Mutating an antibody Fv against a flavin reductase-like protein

The target is a flavin reductase-like domain-containing protein from Pseudomonadota.

Target sequence: MTPTATLQDSSSQTAAQRQAVSAQALAAADAKPTPSNLNVVDSRAFRQALGHFPTGVAIVTTRCPDGRAVGLTINSFTSLSLEPPLVMWSLVNHSPSLEIFEKCSHFAINVISQEQVPVALGFANSQVKDKFALVSHVDGEEGVPLLDDCVATFVCENYRQHEGGDHTLFIGRVVRHTTLTEHEPAVFHRGRFANLTTPSGDR

Starting Fv, numbered sequentially along each chain: VH: EVQLVESGGGLVQPGGSLRLSCAASGFTFSNAVMHWVRQSPGKGLEWVARINVRDGSTRYADSVKGRFTISADTSKNTAYLQMNSLRAEDTAIYYCSRTRLSLPIFLYYWGQGTLVTVSS VL: DIQMTQSPILLSASVGDRVTITCRASQDNSDFLAWYQQRTNGSPRLLIYSVDFLQSGVPSRFSGSRSGTDFTLTISSLQPEDEADYYCQQYDDGIWTFGAGTKVEIK

Predicted structure:
């Protein structure tokens, strides 16, 4: 049995259906802004087309002023600049975490390994009460949670924010990063988690 | 290779005390999450306690809270279960178990167990 | 606290049979459920974690699924070495809860 297992209710749903339900939550969180309000594009077909672009998966973490840890799963992480060192990600505007991330001084981007897909699913599930029990973590010097065993971790100052349709774009200025070269990243493609392989001669 | 070896089980009278040890090797102990789980004769498995070795935080099952203490010694790579005020219903095989850093809520590696018998 | 009701308590089946074991949660819960195997005189061994993820080294005939509060372990073609006790385990909000177990016997 591969890491795929079957999640079923009494209606005989498959593992692919269960992953698709959780991945729908992830995809909805990462829906790109509509550049115009002309509605020339069917929104379902547009999301499906966007899904043909494979992405990594990350968990963005911070702390509220009261010390409570906050985290959410994204697939919108990308690089922006080397000098200064900038990264970006986006958050849907109706997220209950939006104000927390708008006002935090720092956040961390924790890039998820293949073996951490269940962690990413947990952070994408609003019914999970104690998300930070799903993965060992420590706070960095900047006071934000850093998740153990991630492929890479980027600690960011909250540099700038921009409106982007139904999302807010966050730009982080990277002040610290780490990598773990023995971990293979989780991939999100066509609304599903997938694994990387390394073809022979791929250098 | 991960190895977990429990010791310290034996026969004890009600109201007595025992300390169980779990000697660990084959992984980094200082950031591990360690559990004790017991199995009663004729019963199934029951979670007892866990410790996060890195930060020292602990959790206990209600059935043992106030009587049992989980601890760890990183210089000896050993987790302990101090059991006080023992009762007949504490009679069980006691396993230690190790998690992983991701999903430390599941029990990936188990020792062979050590038998504790509480009987007058 | 969530209670896990495991059924059946005892299951007898022939080699090659499809075997199904169920754990029912007493209330709506998360996907943090695992299945363990314990052979006679052995320690428990993790088979499946987070409902349907197969632990490394576990044969592909083992699978897990969920339907509402019902979690299912399936062995697609029972083998002689699968004779064992099977336990589910739920994690919810700092509480670890095991099912009472299912003994699987080969006829």
């Amino acid at each position: 049995m591969t890491p795929t297992a079957t999640l079923q209710d009494s209606s005989s749903q498959t593992a692919a259906q269960r992953q698709a339900v959780s991945a729908q939550a992830l995809a909805a969180a990462d829906a790109k802004p509509t550049p115009s309000n002309l509605n020339v594009v069917d929104s379902r077909a547009f999301r499906q087309a966007l899904g043909h672009f494979p992405t990594g998966v990350a968990i963005v973490t911070t702390r509220c002023p009261d010390g409570r840890a906050v985290g959410l799963t994204i697939n919108s992480f990308t690089s922006l600049s080397l000098e200064p060192p900038l990264v970006m990600w986006s958050l849907v505007n109706h997220s209950p975490s939006l104000e927390i991330f708008e006002k935090c001084s720092h956040f961390a981007i924790n890039v998820i390994s293949q073996e951490q897909v269940p962690v990413a699913l947990g952070f994408a599930n609003s019914q999970v009460k104690d998300k930070f029990a799903l993965v060992s973590h420590v706070d960095g010097e900047e006071g934000v949670p850093l998740l153990d065993d991630c492929v890479a971790t980027f600690v960011c100052e909250n540099y700038r924010q921009h409106e982007g349709g139904d999302h807010t774009l966050f730009i982080g200025r990277v002040v610290r990063h780490t990598t773990l070269t023995e971990h293979e990243p989780a991939v999100f493609h066509r609304g599903r988690f997938a694994n990387l392989t390394t073809p022979s001669g791929d250098r | 290779e991960v190895q977990l070896v429990e010791s310290g089980g034996g026969l004890v009278q009600p109201g007595g005390s025992l300390r169980l040890s779990c000697a660990a090797s084959g992984f980094t102990f200082s950031n591990a999450v360690m559990h004790w789980v017991r199995q009663s004769p004729g019963k199934g498995l029951e979670w007892v306690a866990r410790i996060n070795v890195r930060d020292g935080s602990t959790r206990y099952a209600d059935s043992v809270k106030g009587r049992f203490t989980i601890s760890a010694d990183t210089s000896k790579n050993t987790a302990y279960l101090q059991m006080n005020s023992l009762r007949a219903e504490d009679t069980a095989i006691y396993y230690c178990s190790r998690t992983r850093l991701s999903l430390p809520i599941f029990l990936y590696y188990w020792g062979q167990g050590t038998l504790v018998t509480v009987s007058s | 606290d969530i209670q896990m009701t495991q059924s059946p308590i005892l299951l007898s089946a022939s080699v090659g049979d499809r075997v199904t074991i169920t754990c029912r949660a007493s209330q709506d819960n998360s996907d943090f459920l695992a299945w363990y195997q314990q052979r006679t005189n052995g320690s428990p061994r993790l088979l499946i974690y987070s409902v349907d993820f197969l632990q490394s080294g576990v044969p592909s005939r083992f699978s897990g699924s969920r339907s509402g509060t019902d979690f299912t372990l399936t062995i697609s073609s029972l083998q002689p070495e699968d004779e064992a006790d099977y336990y589910c385990q739920q994690y919810d909000d700092g509480i670890w809860t095991f099912g009472a177990g299912t003994k699987v016997e080969i006829k």

The structures and binding effects described here are computed predictions, and none has been measured.

The first candidate has tyrosine in place of light-chain Phe53 and methionine in place of light-chain Tyr91. Phe53, in CDR-L2, rests against the target's Val117, Pro118 and Leu121, while Tyr91, in CDR-L3, hydrogen-bonds to target Asp130 and lies against it and Ala133. Predicted affinity decreases sharply, and no reliable pose emerges. A new hydroxyl beside a nonpolar patch could be costly, as could losing the bond to Asp130, but the two effects cannot be separated. The starting design remains the baseline.

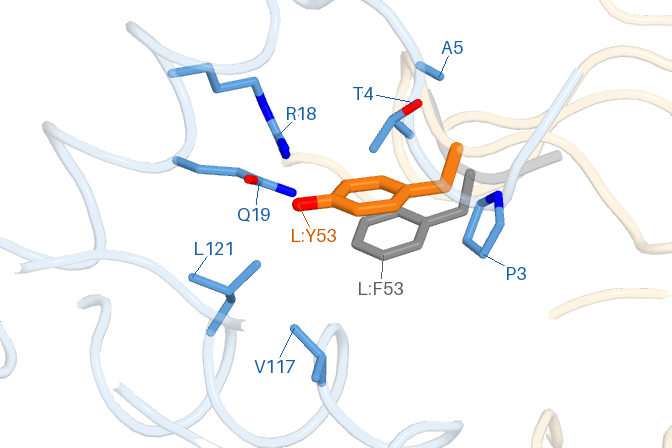
Tyrosine in place of light-chain Phe53, laid onto the earlier pose near target Val117 and Leu121, with the old side chain gray, the new one orange and target residues blue. In every panel, a dashed line is a polar contact in that particular model; the text counts only contacts that most of the models share.

Next come lysine in place of heavy-chain Arg54 and proline in place of heavy-chain Leu101. Arg54, in CDR-H2, forms a salt bridge with target Asp148. Leu101, in CDR-H3, hydrogen-bonds through its backbone to target Ser136 and touches Ser136, Asp148 and Asp149. Computed binding goes down a long way. Lysine keeps the salt bridge and proline keeps the backbone pairing with Ser136, but the pose shifts, and heavy-chain Leu103 loses its hold on target Leu134. Proline's rigid ring may distort the loop, though lysine could share the blame.

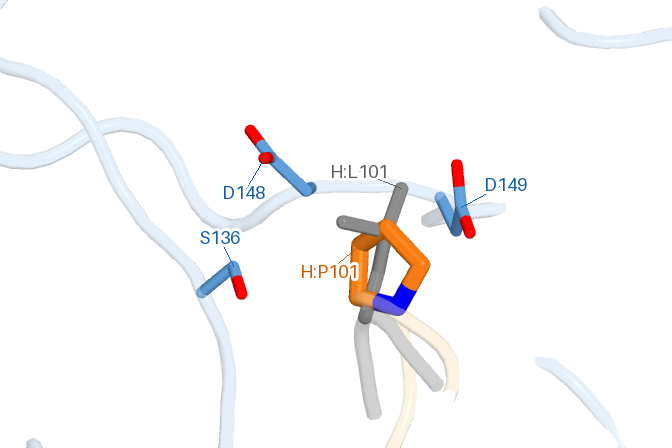
Proline in place of heavy-chain Leu101, with target Ser136, Asp148 and Asp149.

Glutamate in place of light-chain Asp31 is paired with threonine in place of light-chain Val51. Asp31, in CDR-L1, makes a salt bridge with target Arg18, and Val51 has no lasting target contact. Predicted binding is essentially unchanged. Although the pose moves, Glu31 keeps the bridge and lies along Arg18, while Thr51 stays clear of the target. The flexible arginine seems to accommodate either length of acid. Neither mutation is kept.

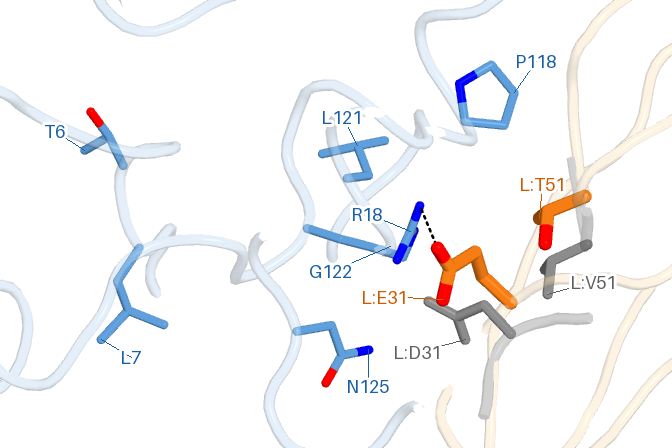
Glutamate in place of light-chain Asp31 and threonine in place of light-chain Val51, near target Arg18, Pro118 and Leu121.

The following candidate carries valine in place of light-chain Asp31 and leucine in place of light-chain Asp52, both of which pair with target Arg18. Predicted affinity decreases. In a shifted pose, Val31 leans on target Leu121 and Leu52 finds no steady partner. Heavy-chain Arg100 gains a salt bridge with target Glu115, but this apparently does not make up for leaving Arg18 without either acid.

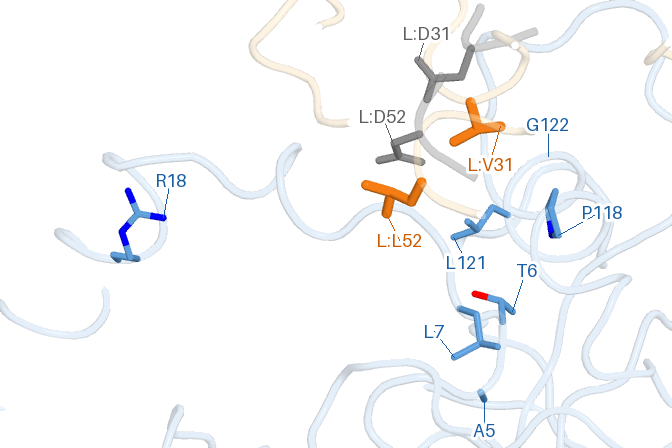
Leucine in place of light-chain Asp52 and valine in place of light-chain Asp31, near target Arg18 and Leu121.

Valine is then tried in place of heavy-chain Pro104, a CDR-H3 residue that sits against target Leu134 and Val135. Computed binding goes up. Val104 keeps that packing, extends it to Ser136 and forms a backbone hydrogen bond with Leu134, as heavy-chain Leu103 gives up its own. The pose adjusts, and heavy-chain Arg100 and Ser102 both engage target Glu115. Unlike proline, valine has a backbone NH to donate, which probably helps the loop settle along this stretch of the target. This candidate becomes the baseline.

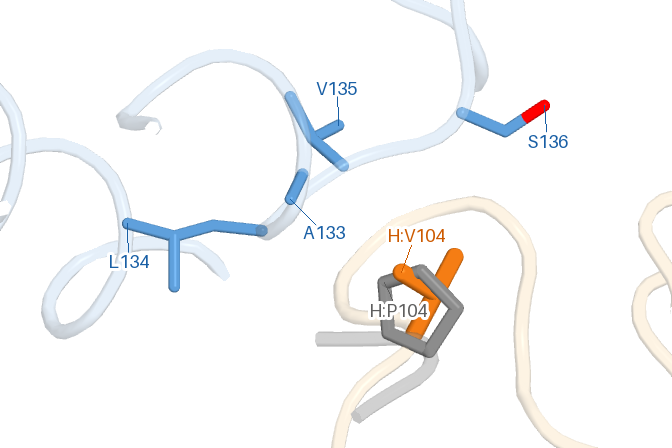
Valine in place of heavy-chain Pro104, with target Ala133, Leu134, Val135 and Ser136.

On the Val104 baseline, isoleucine goes in place of heavy-chain Leu103 and tryptophan in place of light-chain Ser50. Both original residues touch Pro118 in a target helix, and Leu103 also touches Val119. Predicted binding is greatly reduced. The new side chains reach the same partners, but the pose shifts, breaking the links from light-chain Asp31 to target Arg18 and from heavy-chain Ser102 to target Glu115. The bulky indole may push the chains out of position, although isoleucine's different branching could contribute.

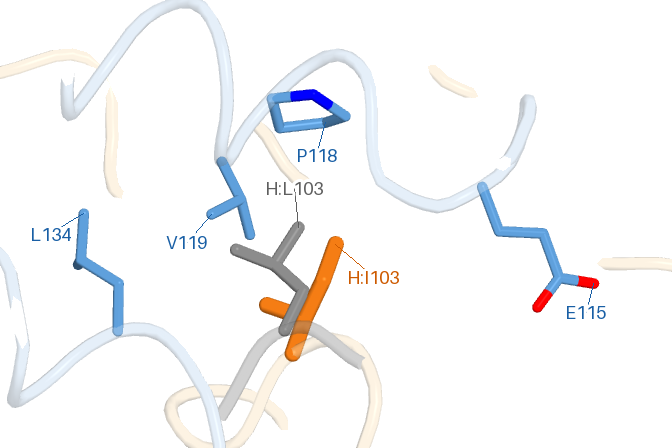
Isoleucine in place of heavy-chain Leu103, with target Glu115, Pro118, Val119 and Leu134.

Another candidate has phenylalanine in place of heavy-chain Leu101, which in the baseline pairs its backbone with target Ser136 and packs against Ser136 and Asp148. Predicted affinity decreases. The ring lies instead against target Glu115 and His183, while heavy-chain Ser102 takes over the Ser136 pairing and loses its bond to Glu115. The aromatic side chain appears not to fit leucine's site, so the loop rearranges.

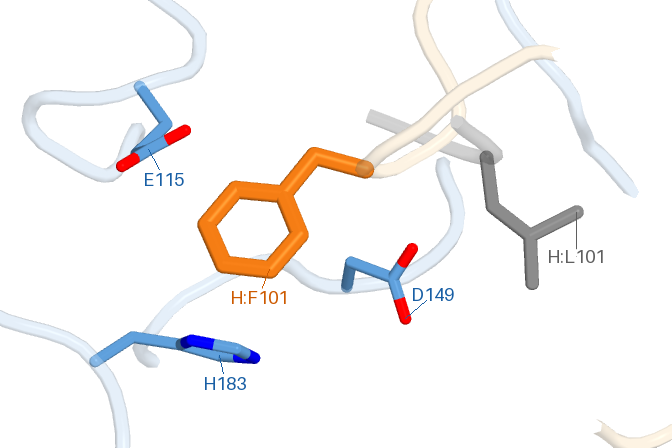
Phenylalanine in place of heavy-chain Leu101, with the old binder laid onto the new pose near target Glu115, Asp149 and His183.

Glutamine in place of light-chain Ser50 changes a CDR-L2 residue that touches target Pro118. Computed binding goes down steeply. Gln50 keeps the contact and adds a hydrogen bond to the Pro118 backbone, yet heavy-chain Ser102 loses its bonds to target Glu115 and Gln116, and light-chain Asp93 comes close to the like-charged target Asp130. The likely problem is size: a new hydrogen bond is of little use if making room for it disturbs the rest of the interface.

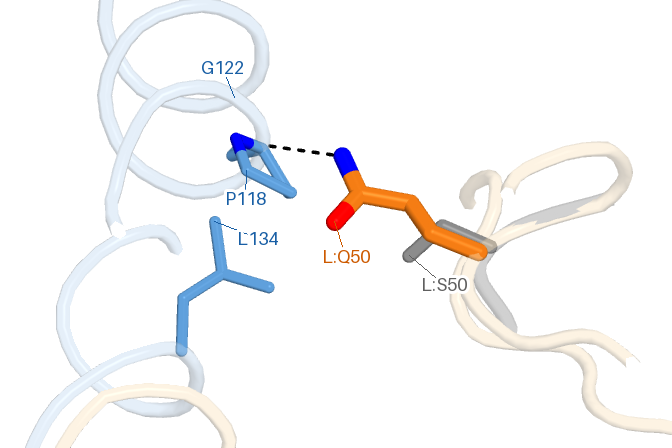
Glutamine in place of light-chain Ser50, with the old binder laid onto the new pose near target Pro118, Gly122 and Leu134.

Leucine in place of heavy-chain Ser102 comes together with aspartate in place of heavy-chain Ile105. Ser102 hydrogen-bonds to target Glu115 and, through the backbone, Gln116, while Ile105 packs against target Leu134. Predicted binding is much reduced, with no dependable pose to inspect. Leucine may crowd a polar site and aspartate may put a charge against a hydrophobic one, and either could account for the result.

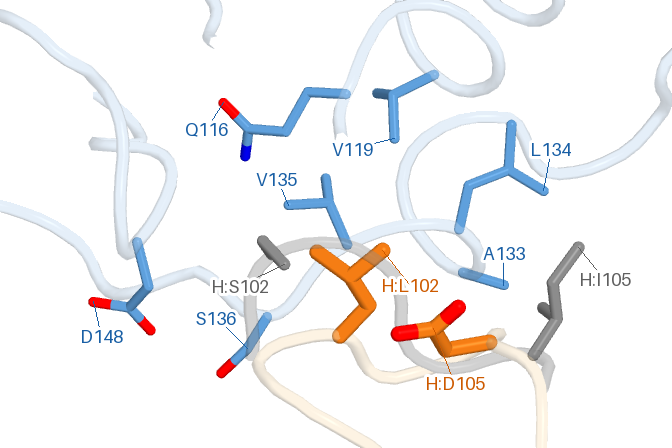
Leucine in place of heavy-chain Ser102 and aspartate in place of heavy-chain Ile105, laid onto the earlier pose near target Gln116, Leu134 and Asp148.

Light-chain Ser50, against target Pro118, is next replaced by glutamate. Predicted affinity decreases greatly, and the complex cannot be placed with confidence. Burying a charge beside proline would be unfavorable, but neutral glutamine also fares badly, so limited room is the simpler explanation.

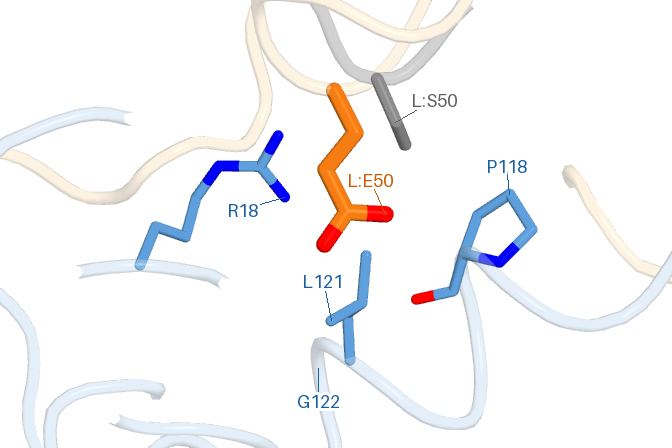
Glutamate in place of light-chain Ser50, near target Arg18, Pro118, Leu121 and Gly122.

The next candidate has glycine in place of both heavy-chain Arg54 and heavy-chain Ser102. In the baseline, Arg54 bridges to target Asp148, hydrogen-bonds to the His137 backbone and touches Val138, while Ser102 bonds to target Glu115 and Gln116. Predicted binding is about unchanged. Gly54 leaves the target, and Gly102 makes backbone hydrogen bonds with Gln116 and Asp149. The pose shifts, and the salt bridges of heavy-chain Arg100 and light-chain Asp31 also lapse. Glycine's flexibility may offset these losses, though the contacts do not fully explain the result. The baseline stays as it is.

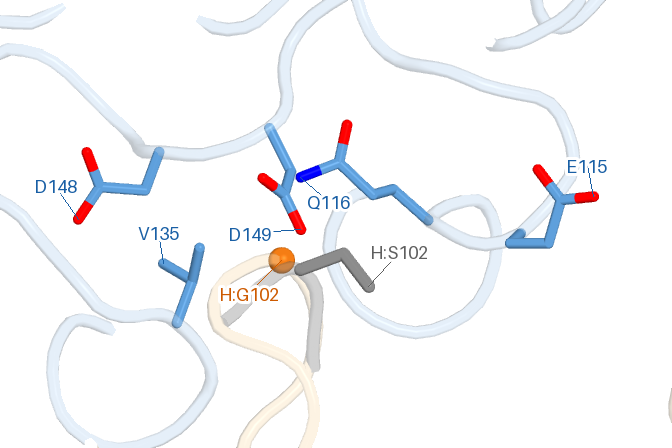
Glycine in place of heavy-chain Ser102, with target Glu115, Gln116, Asp148 and Asp149.

Leucine in place of heavy-chain Arg54 is combined with methionine in place of light-chain Asp52, the respective salt-bridge partners of target Asp148 and Arg18. Computed binding goes down markedly. Leu54 only grazes target Val138, and Met52 makes no stable contact. Losing charge pairs on both chains may be responsible, but the double-glycine candidate shows that losing Arg54 need not be costly in every setting.

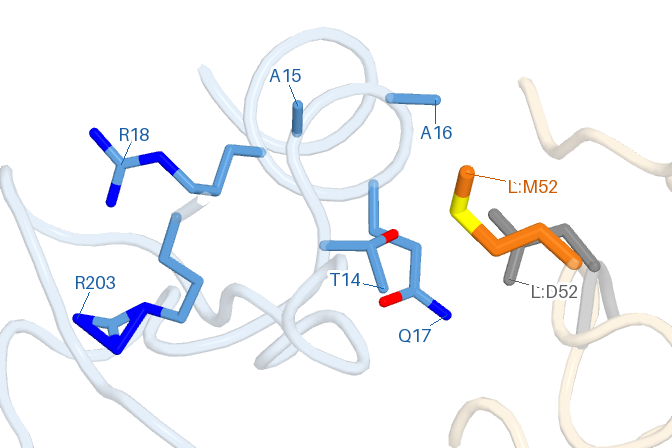
Methionine in place of light-chain Asp52, near target Thr14, Ala15 and Arg18.

Leucine in place of heavy-chain Arg54, the partner of target His137, Val138 and Asp148, is tried again with asparagine in place of heavy-chain Tyr108, which has no steady target contact. Again predicted affinity decreases by a wide margin. Leu54 packs only on Val138, Asn108 stays off the target, and heavy-chain Leu101 loses its packing against Ser136 and Asp148. Leucine may suit this partly acidic spot poorly, or Tyr108 may support CDR-H3 from within the antibody.

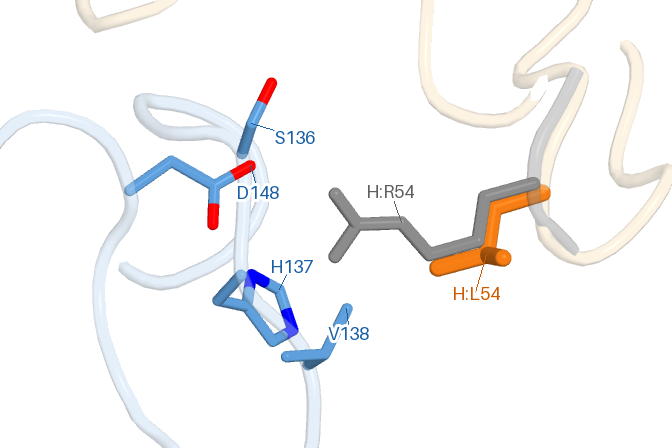
Leucine in place of heavy-chain Arg54, with target Ser136, His137, Val138 and Asp148.

Serine in place of heavy-chain Leu103 alters the side chain that covers target Pro118 and Val119. Predicted binding is strongly reduced. Ser103 just brushes Val119 and Leu134, and no other contacts change. This points to leucine's nonpolar bulk against the helix as an important part of the modelled interface.

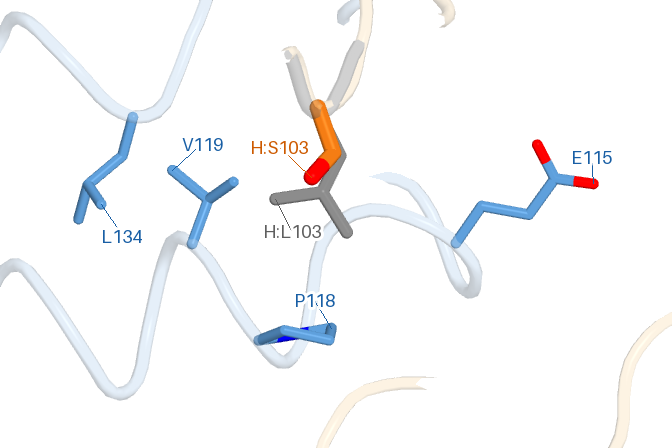
Serine in place of heavy-chain Leu103, with target Glu115, Pro118, Val119 and Leu134.

In CDR-L1, serine goes in place of light-chain Asp28 and alanine in place of light-chain Ser30. Neither original residue is in steady contact with the target. Predicted affinity increases. Ser28 lightly touches target Gln127 and Ala30 skims Asn125 and Val128, while heavy-chain Ser102 loses its bond to Glu115. Such faint contacts do not explain the gain, though a less charged, less polar loop may sit more easily here. Both mutations join Val104 in the baseline.

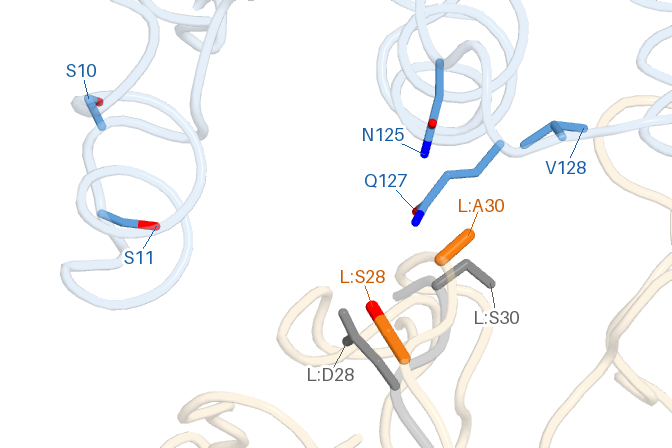
Alanine in place of light-chain Ser30 and serine in place of light-chain Asp28, near target Asn125, Gln127 and Val128.

From this baseline, proline is put in place of both heavy-chain Leu101 and heavy-chain Val104, whose backbones pair with target Ser136 and Leu134, respectively. Computed binding goes down substantially. Pro101 keeps its backbone bond but packs only on Asp148, and Pro104 loses both the Leu134 bond and the Ser136 contact. Undoing the earlier gain at position 104 probably accounts for part of the drop, and proline at 101 may add to it.

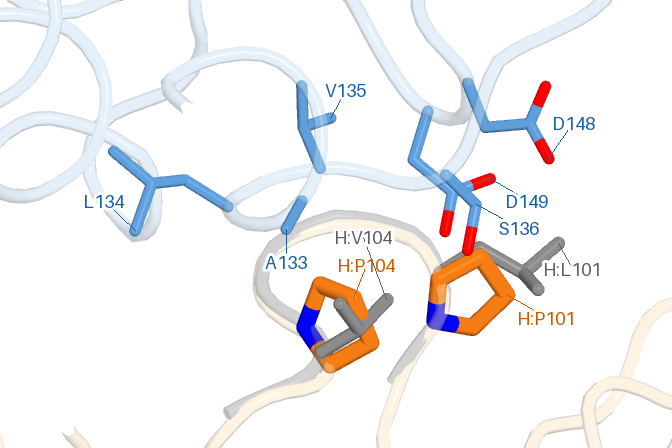
Proline in place of heavy-chain Leu101 and Val104, with target Leu134, Val135, Ser136 and Asp148.

Asparagine in place of heavy-chain Leu103 is tested with aspartate in place of light-chain Ser28. Leu103 lies on target Pro118 and Val119, and Ser28 is in faint contact with target Gln127. Predicted binding is heavily reduced. Asn103 hydrogen-bonds to the Glu115 backbone and still meets Val119, but as the pose shifts both it and light-chain Phe53 are left off Pro118. Asp28 only grazes target Gln13. As with serine, a polar residue at 103 seems a poor match for the helix, although the restored aspartate may also matter.

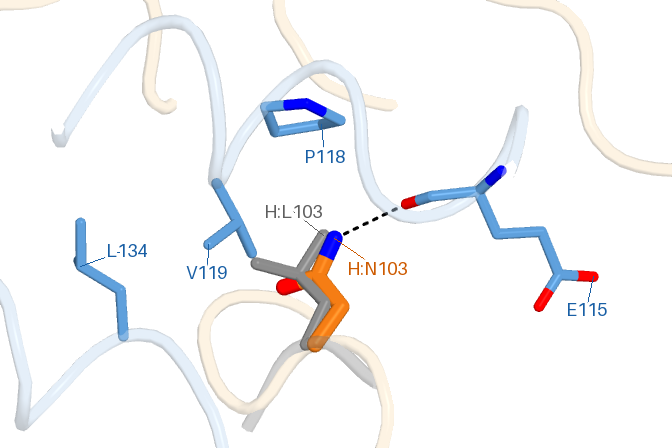
Asparagine in place of heavy-chain Leu103, with target Glu115, Pro118, Val119 and Leu134.

The best design overall has valine in place of heavy-chain Pro104, serine in place of light-chain Asp28 and alanine in place of light-chain Ser30. Its predicted binding is greatly improved over the start, and its interface is modelled with confidence.

Final Fv: VH: EVQLVESGGGLVQPGGSLRLSCAASGFTFSNAVMHWVRQSPGKGLEWVARINVRDGSTRYADSVKGRFTISADTSKNTAYLQMNSLRAEDTAIYYCSRTRLSLVIFLYYWGQGTLVTVSS VL: DIQMTQSPILLSASVGDRVTITCRASQSNADFLAWYQQRTNGSPRLLIYSVDFLQSGVPSRFSGSRSGTDFTLTISSLQPEDEADYYCQQYDDGIWTFGAGTKVEIK

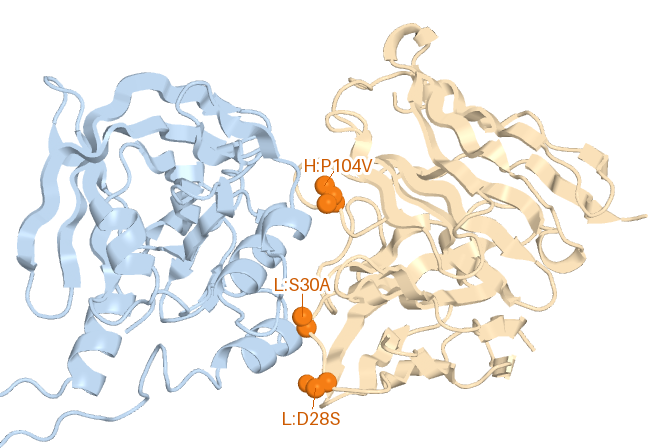
The final complex, with the target pale blue, the binder pale orange and the side chains that differ from the start as orange spheres.

The predictions favor a binder that covers the target's Val117, Pro118, Val119 and Leu134 with nonpolar side chains and pairs its backbone with Leu134 and Ser136. In the heavy chain, that means leucine at 101 and 103 and valine at 104, alongside Ile105 and a small residue at 102. In the light chain, Phe32 and Phe53 extend the nonpolar contact, position 50 does best as a small serine against Pro118, and Ser28 with Ala30 is the preferred pair near target Asn125 to Val128.

Around this core, the models favor acids at light-chain 31 and 52 facing target Arg18, with glutamate tolerated at 31. Heavy-chain Arg100 and Arg54 pair with target Glu115 and Asp148, though these bridges appear less essential. The changes to avoid are a larger residue at light-chain 50, a polar one at heavy-chain 103, phenylalanine at heavy-chain 101, proline at heavy-chain 104 and removal of both acids beside Arg18. Proline at heavy-chain 101 and leucine at heavy-chain 54 are also suspect, although each is tested only alongside another mutation.